# Varying a nanobody against a HicB-family protein

The target is a predicted nuclease of the RNase H fold, HicB family, from unclassified Candidatus Kentron.

Target sequence: MKLKILFHQAEEGGFWAEIPGLPGCISEGDDFDETLANIREAAEGWIAVATDRALSREKSSEKAQVAEIEL

Starting nanobody, numbered sequentially rather than by an antibody scheme: QLQLVESGGGLVQAGGSLRLSCTASGRLGFAGWFRQGPGKEREFVASIFSPIGKIYYADSVKGRFTISRDNAKNTLYLQMNSLKSEDTAVYYCAKRPGVIYFPDDPSESVYDVWGKGTRVTVSS

Predicted starting complex, target first:
Amino acid sequence: MKLKILFHQAEEGGFWAEIPGLPGCISEGDDFDETLANIREAAEGWIAVATDRALSREKSSEKAQVAEIEL
Amino acid sequence: QLQLVESGGGLVQAGGSLRLSCTASGRLGFAGWFRQGPGKEREFVASIFSPIGKIYYADSVKGRFTISRDNAKNTLYLQMNSLKSEDTAVYYCAKRPGVIYFPDDPSESVYDVWGKGTRVTVSS
């Protein structure tokens, strides 16, 4: 699965990136490769936390089970 | 490795003002201020994401403290006005790593580089 990102060169030096579909998911780094690796890690963390928050809002009132898929 | 050095702490009367500085050995990126009062846990004060100037404040300091930066000098500032005795603390400059997914997170656990601190004492 591929996510589109916005990649920016910072005026003070270095780089930063953001994912428009994931508000608040941001990275920064000293070079392109570092910033790209960081945005990937930020996306994984963002999705994990957003999922945990969503599951916490759902009442586990029935026999529902949590399962995992790989994309 | 980034190094952070705070300065500008001291003794000030209640109602007074003080400006703290944090000089970095390199690019700050996403950095902020924490403080630890006597017998208390270290708590978030303010932060700034330098590339876009996005600023966050703890509720207890809003309207009294102003965070700013000078990117040419790799320096972060905290202007503290209308100081109260409860503002007495050691103030720490801190930086977040380059992986961010909740930029308003006030937890000290998301910061990985810390200065040694500068002491502020507010006297009555």
């Amino acid at each position: 699965m591929k996510l589109k990102i916005l990649f920016h060169q910072a005026e003070e030096g270095g780089f930063w990136a953001e994912i428009p579909g994931l508000p608040g998911c941001i990275s920064e780094g000293d070079d392109f490769d570092e910033t790209l690796a960081n945005i990937r890690e930020a996306a994984e963390g963002w999705i994990a936390v957003a999922t945990d928050r969503a599951l916490s809002r759902e009442k586990s009132s029935e026999k529902a089970q949590v399962a995992e898929i790989e994309l | 490795q980034l190094q952070l050095v705070e300065s500008g702490g001291g003794l000030v009367q209640a109602g007074g003002s003080l400006r703290l500085s944090c000089t970095a050995s390199g690019r700050l990126g996403f950095a902020g201020w924490f403080r630890q009062g006597p017998g208390k846990e270290r708590e978030f004060v303010a932060s700034i994401f330098s590339p876009i100037g996005k600023i966050y404040y703890a509720d207890s300091v809003k309207g009294r403290f102003t965070i700013s930066r000078d990117n040419a000098k790799n320096t972060l500032y905290l202007q503290m006005n209308s100081l109260k005795s409860e503002d007495t603390a050691v103030y720490y400059c801190a930086k977040r790593p380059g992986v961010i997914y909740f930029p308003d997170d006030p937890s000290e656990s998301v910061y990985d580089v810390w200065g040694k601190g500068t002491r502020v004492t507010v006297s009555s």

All structures and binding effects here are inferred by computation, not observed.

## R27K and G98D

Problem: Imagine a variant differing from the starting design only by R27K and G98D. How would its affinity compare?

Solution: Predicted affinity is lower, so the start remains the working design. Binder Arg27, in the CDR1 loop, forms salt bridges with target Glu28 and Asp30 and hydrogen-bonds to the target's Gly29 backbone. Binder Gly98, in CDR3, shares a backbone hydrogen bond with target Glu28. The variant cannot be placed reliably, but lysine may not reproduce arginine's network, and aspartate may repel Glu28.

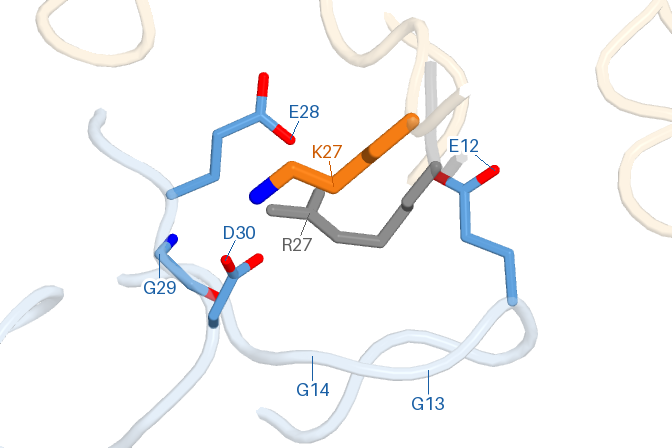
R27K near target Glu28, Gly29 and Asp30, with the old side chain gray, the new one orange and target residues blue. Dashes in these pictures mark polar contacts in a single prediction; the text counts only contacts that most of the models share.

## G98N

Problem: Does the G98N variant show enhanced affinity over the working design?

Solution: No, predicted affinity is diminished, and no dependable complex emerges. Asparagine is neutral, so the trouble may be fitting a side chain where the binder's backbone meets the target strand at Glu28.

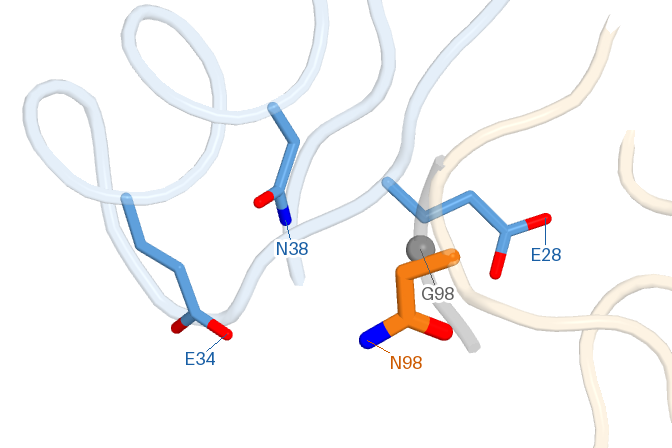
G98N with target Glu28, Glu34 and Asn38.

## F30T and G98L

Problem: Does binding get worse or better with F30T and G98L?

Solution: Worse, the prediction suggests. Binder Phe30 only grazes target Glu28, whereas leucine at 98 could crowd the backbone pairing. The new arrangement is uncertain, and neither substitution can be blamed alone.

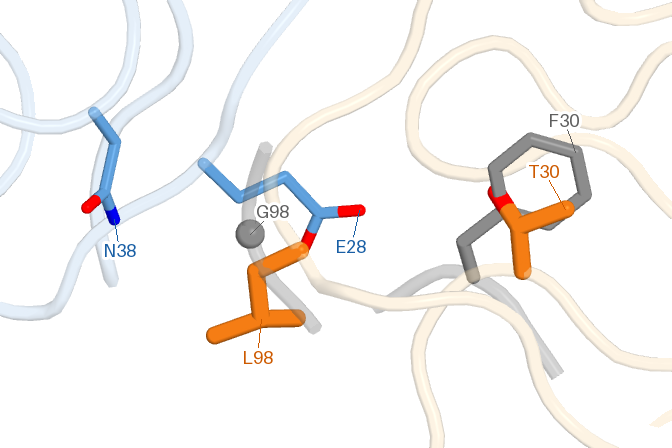
G98L and F30T with target Glu28 and Asn38.

## Y101W and F102Y

Problem: True or false: relative to the working design, Y101W with F102Y would favor binding.

Solution: False; the pair is predicted to disfavor it. Both CDR3 residues lie against a target helix, Tyr101 on its Gly45, Trp46 and Val49, and Phe102 on its Val49 and Arg53. Larger side chains may not fit there, though the variant's contacts remain unresolved.

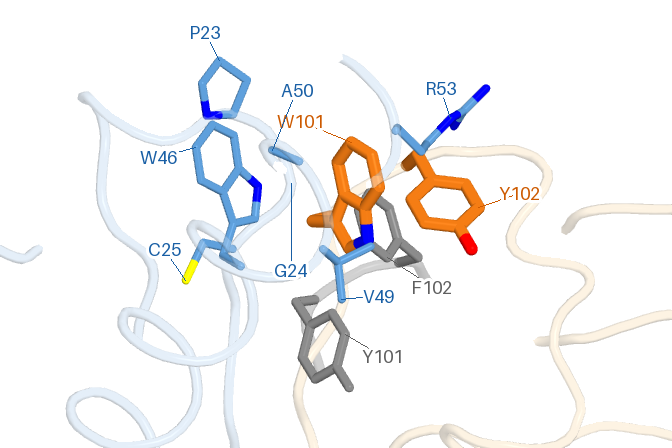
Y101W and F102Y with target Trp46, Val49 and Arg53.

## F102W

Problem: Suppose the only substitution is F102W. How would affinity compare?

Solution: It is computed to be lower than the working design's. No trustworthy placement is found, but the surface at target Val49 and Arg53 plausibly suits a phenyl ring better than a broader indole.

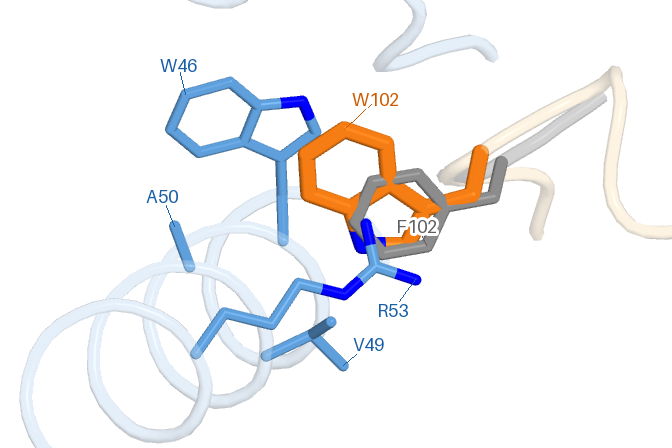
F102W with target Trp46, Val49, Ala50 and Arg53.

## L28E and F49I

Problem: Do L28E and F49I enhance affinity over the working design?

Solution: No, modelled affinity falls. Binder Phe49, in CDR2, rests on target strand residues Trp16 and Ile26, while binder Leu28 only brushes target Glu28. The variant's position is unclear. Losing the aromatic ring could hurt, as could bringing a negative charge toward an acidic patch.

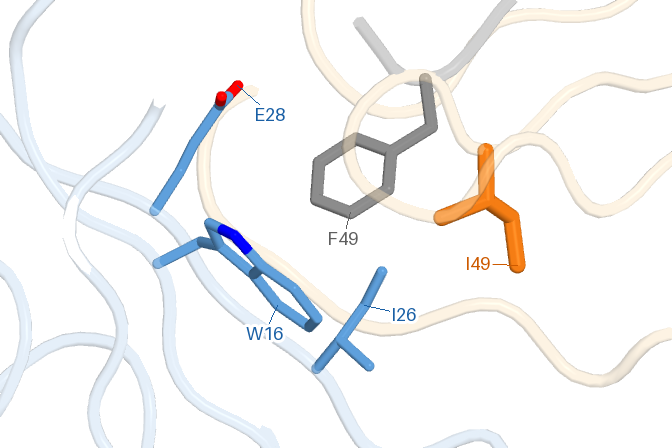
F49I with target Trp16, Ile26 and Glu28.

## P51K

Problem: Can you tell whether P51K makes binding worse or better?

Solution: Worse, by prediction. Binder Pro51 lays its ring against target Trp16. Lysine yields no convincing complex, perhaps because it removes both that compact contact and proline's restraint on the loop.

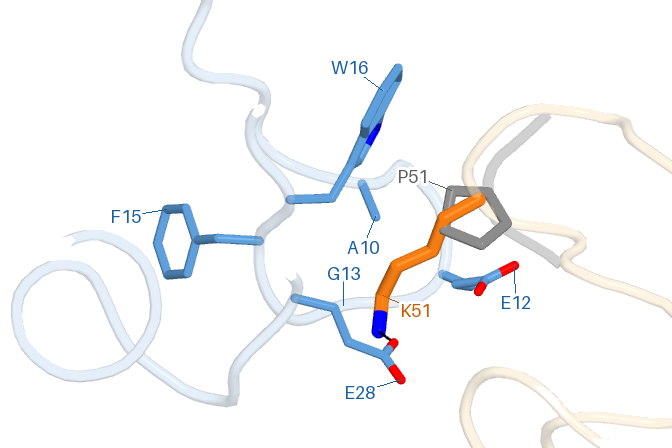
P51K with target Glu12, Trp16 and Glu28.

## F49L

Problem: True or false: F49L would favor binding over the working design.

Solution: False; weaker binding is expected. Leucine keeps the position hydrophobic, yet the variant has no well-defined binding mode. This suggests that target Trp16 and Ile26 prefer phenylalanine's larger, flat ring.

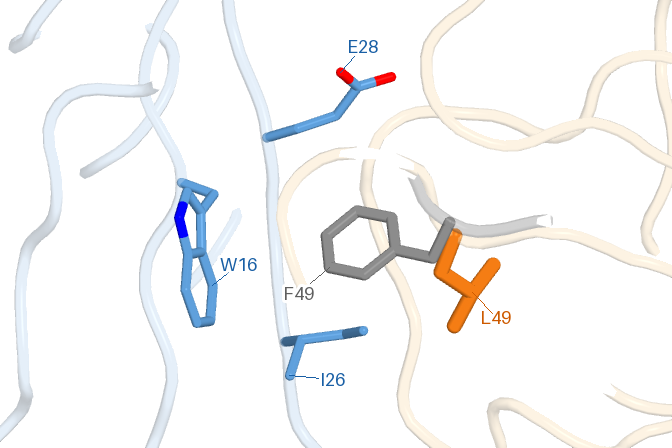
F49L with target Trp16, Ile26 and Glu28.

## G98T

Problem: Picture the working design with only G98T. How would its affinity compare?

Solution: Predicted affinity is lower. The geometry is unresolved, but branched threonine may, like asparagine, obstruct the backbone's approach to target Glu28 or resist a conformation that glycine adopts easily.

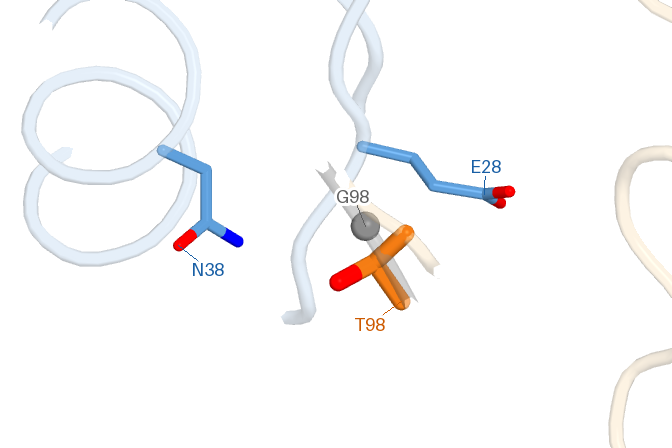
G98T with target Glu28 and Asn38.

## P51L and Y101W

Problem: Does the variant with P51L and Y101W show enhanced affinity?

Solution: No, computed affinity is diminished. It alters both the proline against target Trp16 and the tyrosine against the target helix, and cannot be positioned with confidence. Added bulk at either site could be responsible.

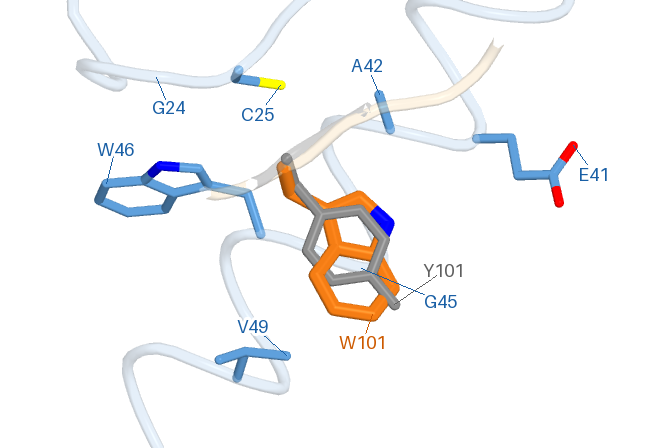
Y101W with target Ala42, Gly45, Trp46 and Val49.

## I52T

Problem: Does binding get worse or better with I52T?

Solution: Better, the prediction suggests, and I52T joins the working design. Binder residue 52, in CDR2, touches target Trp16 both before and after, so the contacts do not explain the gain. A smaller, more polar side chain may be more comfortable if partly exposed to water.

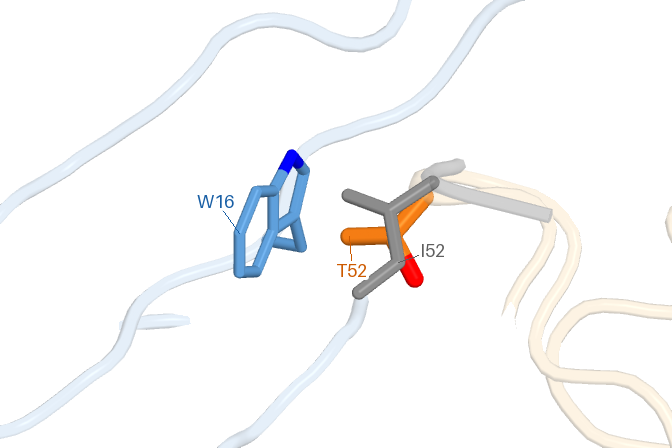
I52T with target Trp16.

## G98A and I100T

Problem: True or false: adding G98A and I100T to the working design would favor binding.

Solution: False; predicted binding is far worse. Binder residues 98 and 100 keep their backbone hydrogen bonds to target Glu28 and Ile26, respectively. Ala98 adds packing against Glu28, and Thr100 still touches Ile26. Elsewhere, binder Phe102 gains contact with target Trp46, while binder Arg27 loses its packing against target Gly29.

With so much retained, the contacts hardly explain the large drop. Threonine may be too polar a partner for Ile26, or even alanine may strain position 98.

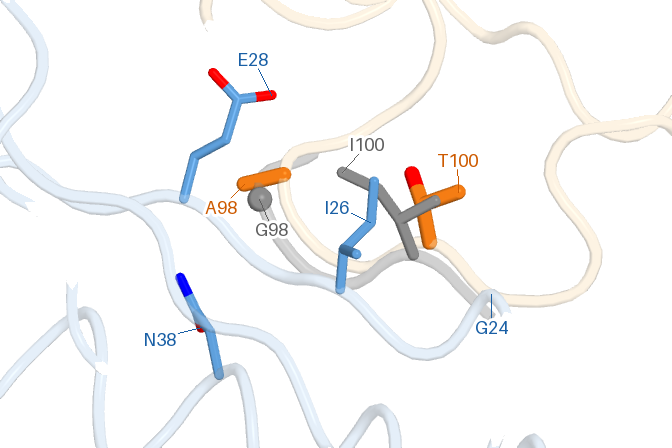
I100T and G98A with target Gly24, Ile26, Glu28 and Asn38.

## A31M and Y101V

Problem: Imagine the working design changed only by A31M and Y101V. How would its affinity compare?

Solution: Predicted affinity is higher, and both substitutions are carried forward. Binder residue 31 makes no consistent target contact in either form. Binder Val101 keeps tyrosine's contacts with target Ala42, Gly45 and Trp46 but loses Val49. Binder Phe102 gains a backbone hydrogen bond to target Gly24 and packing against Trp46, while binder Arg27 stops packing against target Gly29.

The smaller valine may let CDR3 settle and extend its backbone pairing, although an indirect contribution from Met31 cannot be excluded.

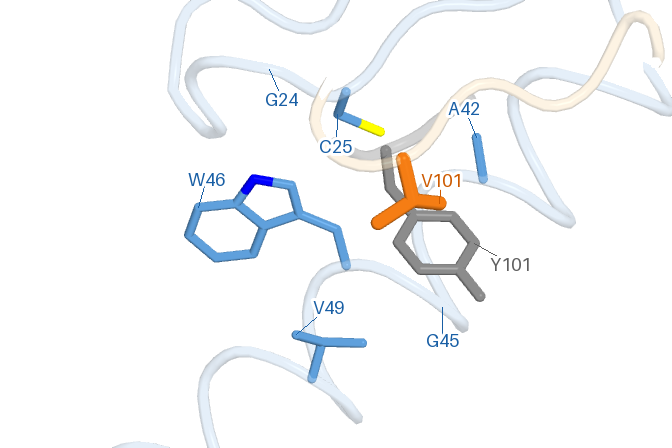
Y101V with target Gly24, Ala42, Gly45, Trp46 and Val49.

## R27I and I100V

Problem: Do R27I and I100V enhance affinity over the working design?

Solution: No, predicted affinity is greatly diminished, and no reliable complex results. Isoleucine cannot replace binder Arg27's salt bridges to target Glu28 and Asp30, and valine at 100 offers target Ile26 less hydrophobic surface. Either loss could contribute.

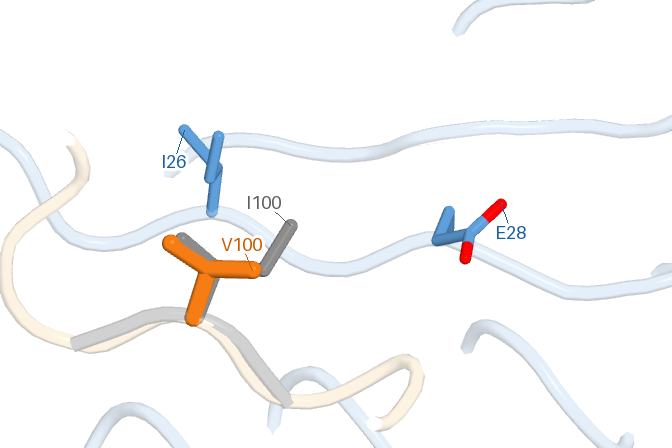
I100V with target Ile26 and Glu28.

## S50G and F102Y

Problem: Can you tell whether S50G with F102Y makes binding worse or better?

Solution: Much worse, by prediction. Binder Gly50 loses serine's faint contact with target Glu12. Binder Tyr102 still meets target Val49 and Arg53 and adds a hydrogen bond to Arg53, but gives up Trp46 and the backbone bond to Gly24. Binder Phe30 gains contact with target Ile26.

The hydroxyl may pull residue 102 out of its seat, or glycine may loosen CDR2. An added hydrogen bond need not mean a net gain.

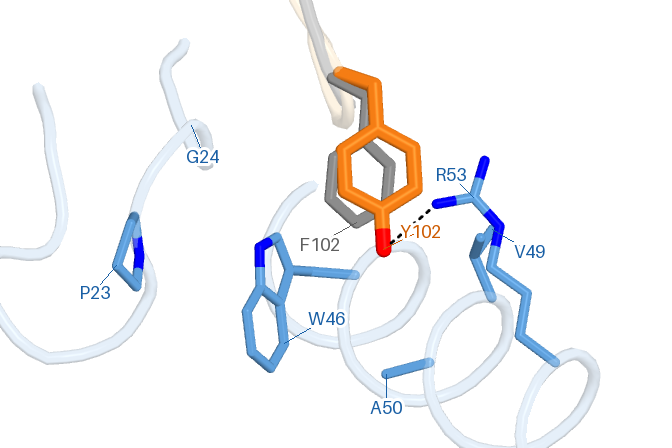
F102Y with target Gly24, Trp46, Val49 and Arg53.

## F30L

Problem: True or false: relative to the working design, F30L would favor binding.

Solution: True, according to the prediction, and F30L is kept. Like phenylalanine, binder Leu30 only skims target Glu28, so its own contacts do not explain the result. Binder Val101 now reaches target Val49, suggesting an indirect adjustment of the loops.

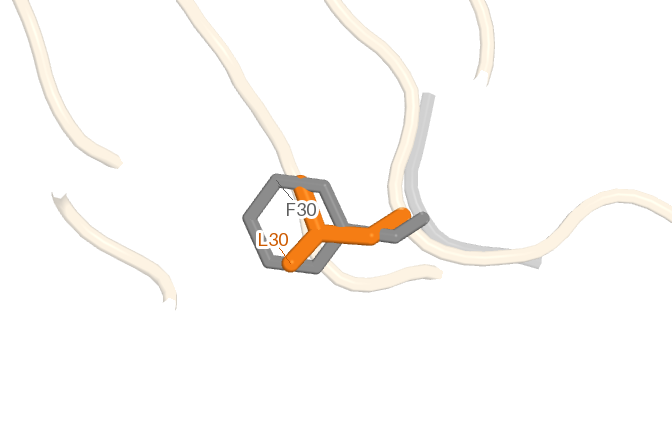
F30L in the binder, with no target residue near enough to draw.

## What the target wants from a binder

The best design carries F30L, A31M, I52T and Y101V. It has a confidently modelled interface and is predicted to bind far better than the start.

Final sequence: QLQLVESGGGLVQAGGSLRLSCTASGRLGLMGWFRQGPGKEREFVASIFSPTGKIYYADSVKGRFTISRDNAKNTLYLQMNSLKSEDTAVYYCAKRPGVIVFPDDPSESVYDVWGKGTRVTVSS

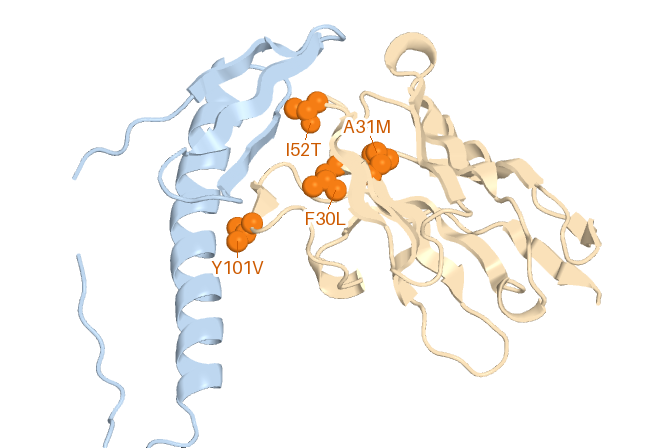
The final complex, with the target pale blue, the binder pale orange and the side chains changed by F30L, A31M, I52T and Y101V as orange spheres.

The predictions favor a CDR3 whose Gly98, Ile100 and Phe102 pair through their backbones with target Glu28, Ile26 and Gly24. Hydrophobic side chains complete the fit: binder Ile100 and Pro103 meet target Ile26, while binder Val99, a compact Val101 and Phe102 line the target helix.

Around target Trp16, they favor an aromatic Phe49, a rigid Pro51 and a small, polar Thr52 in the binder. The acidic patch appears to suit positive charge, with binder Arg27 bridging target Glu28 and Asp30, and binder Lys95 also pairing with Glu28. At peripheral binder position 30, leucine is preferred to phenylalanine.

The predictions argue against replacing Gly98, enlarging Phe102, making Phe49 aliphatic or putting lysine at 51. Replacing Arg27 or Ile100, or placing tryptophan at 101, also looks unfavorable, though that evidence comes only from paired substitutions.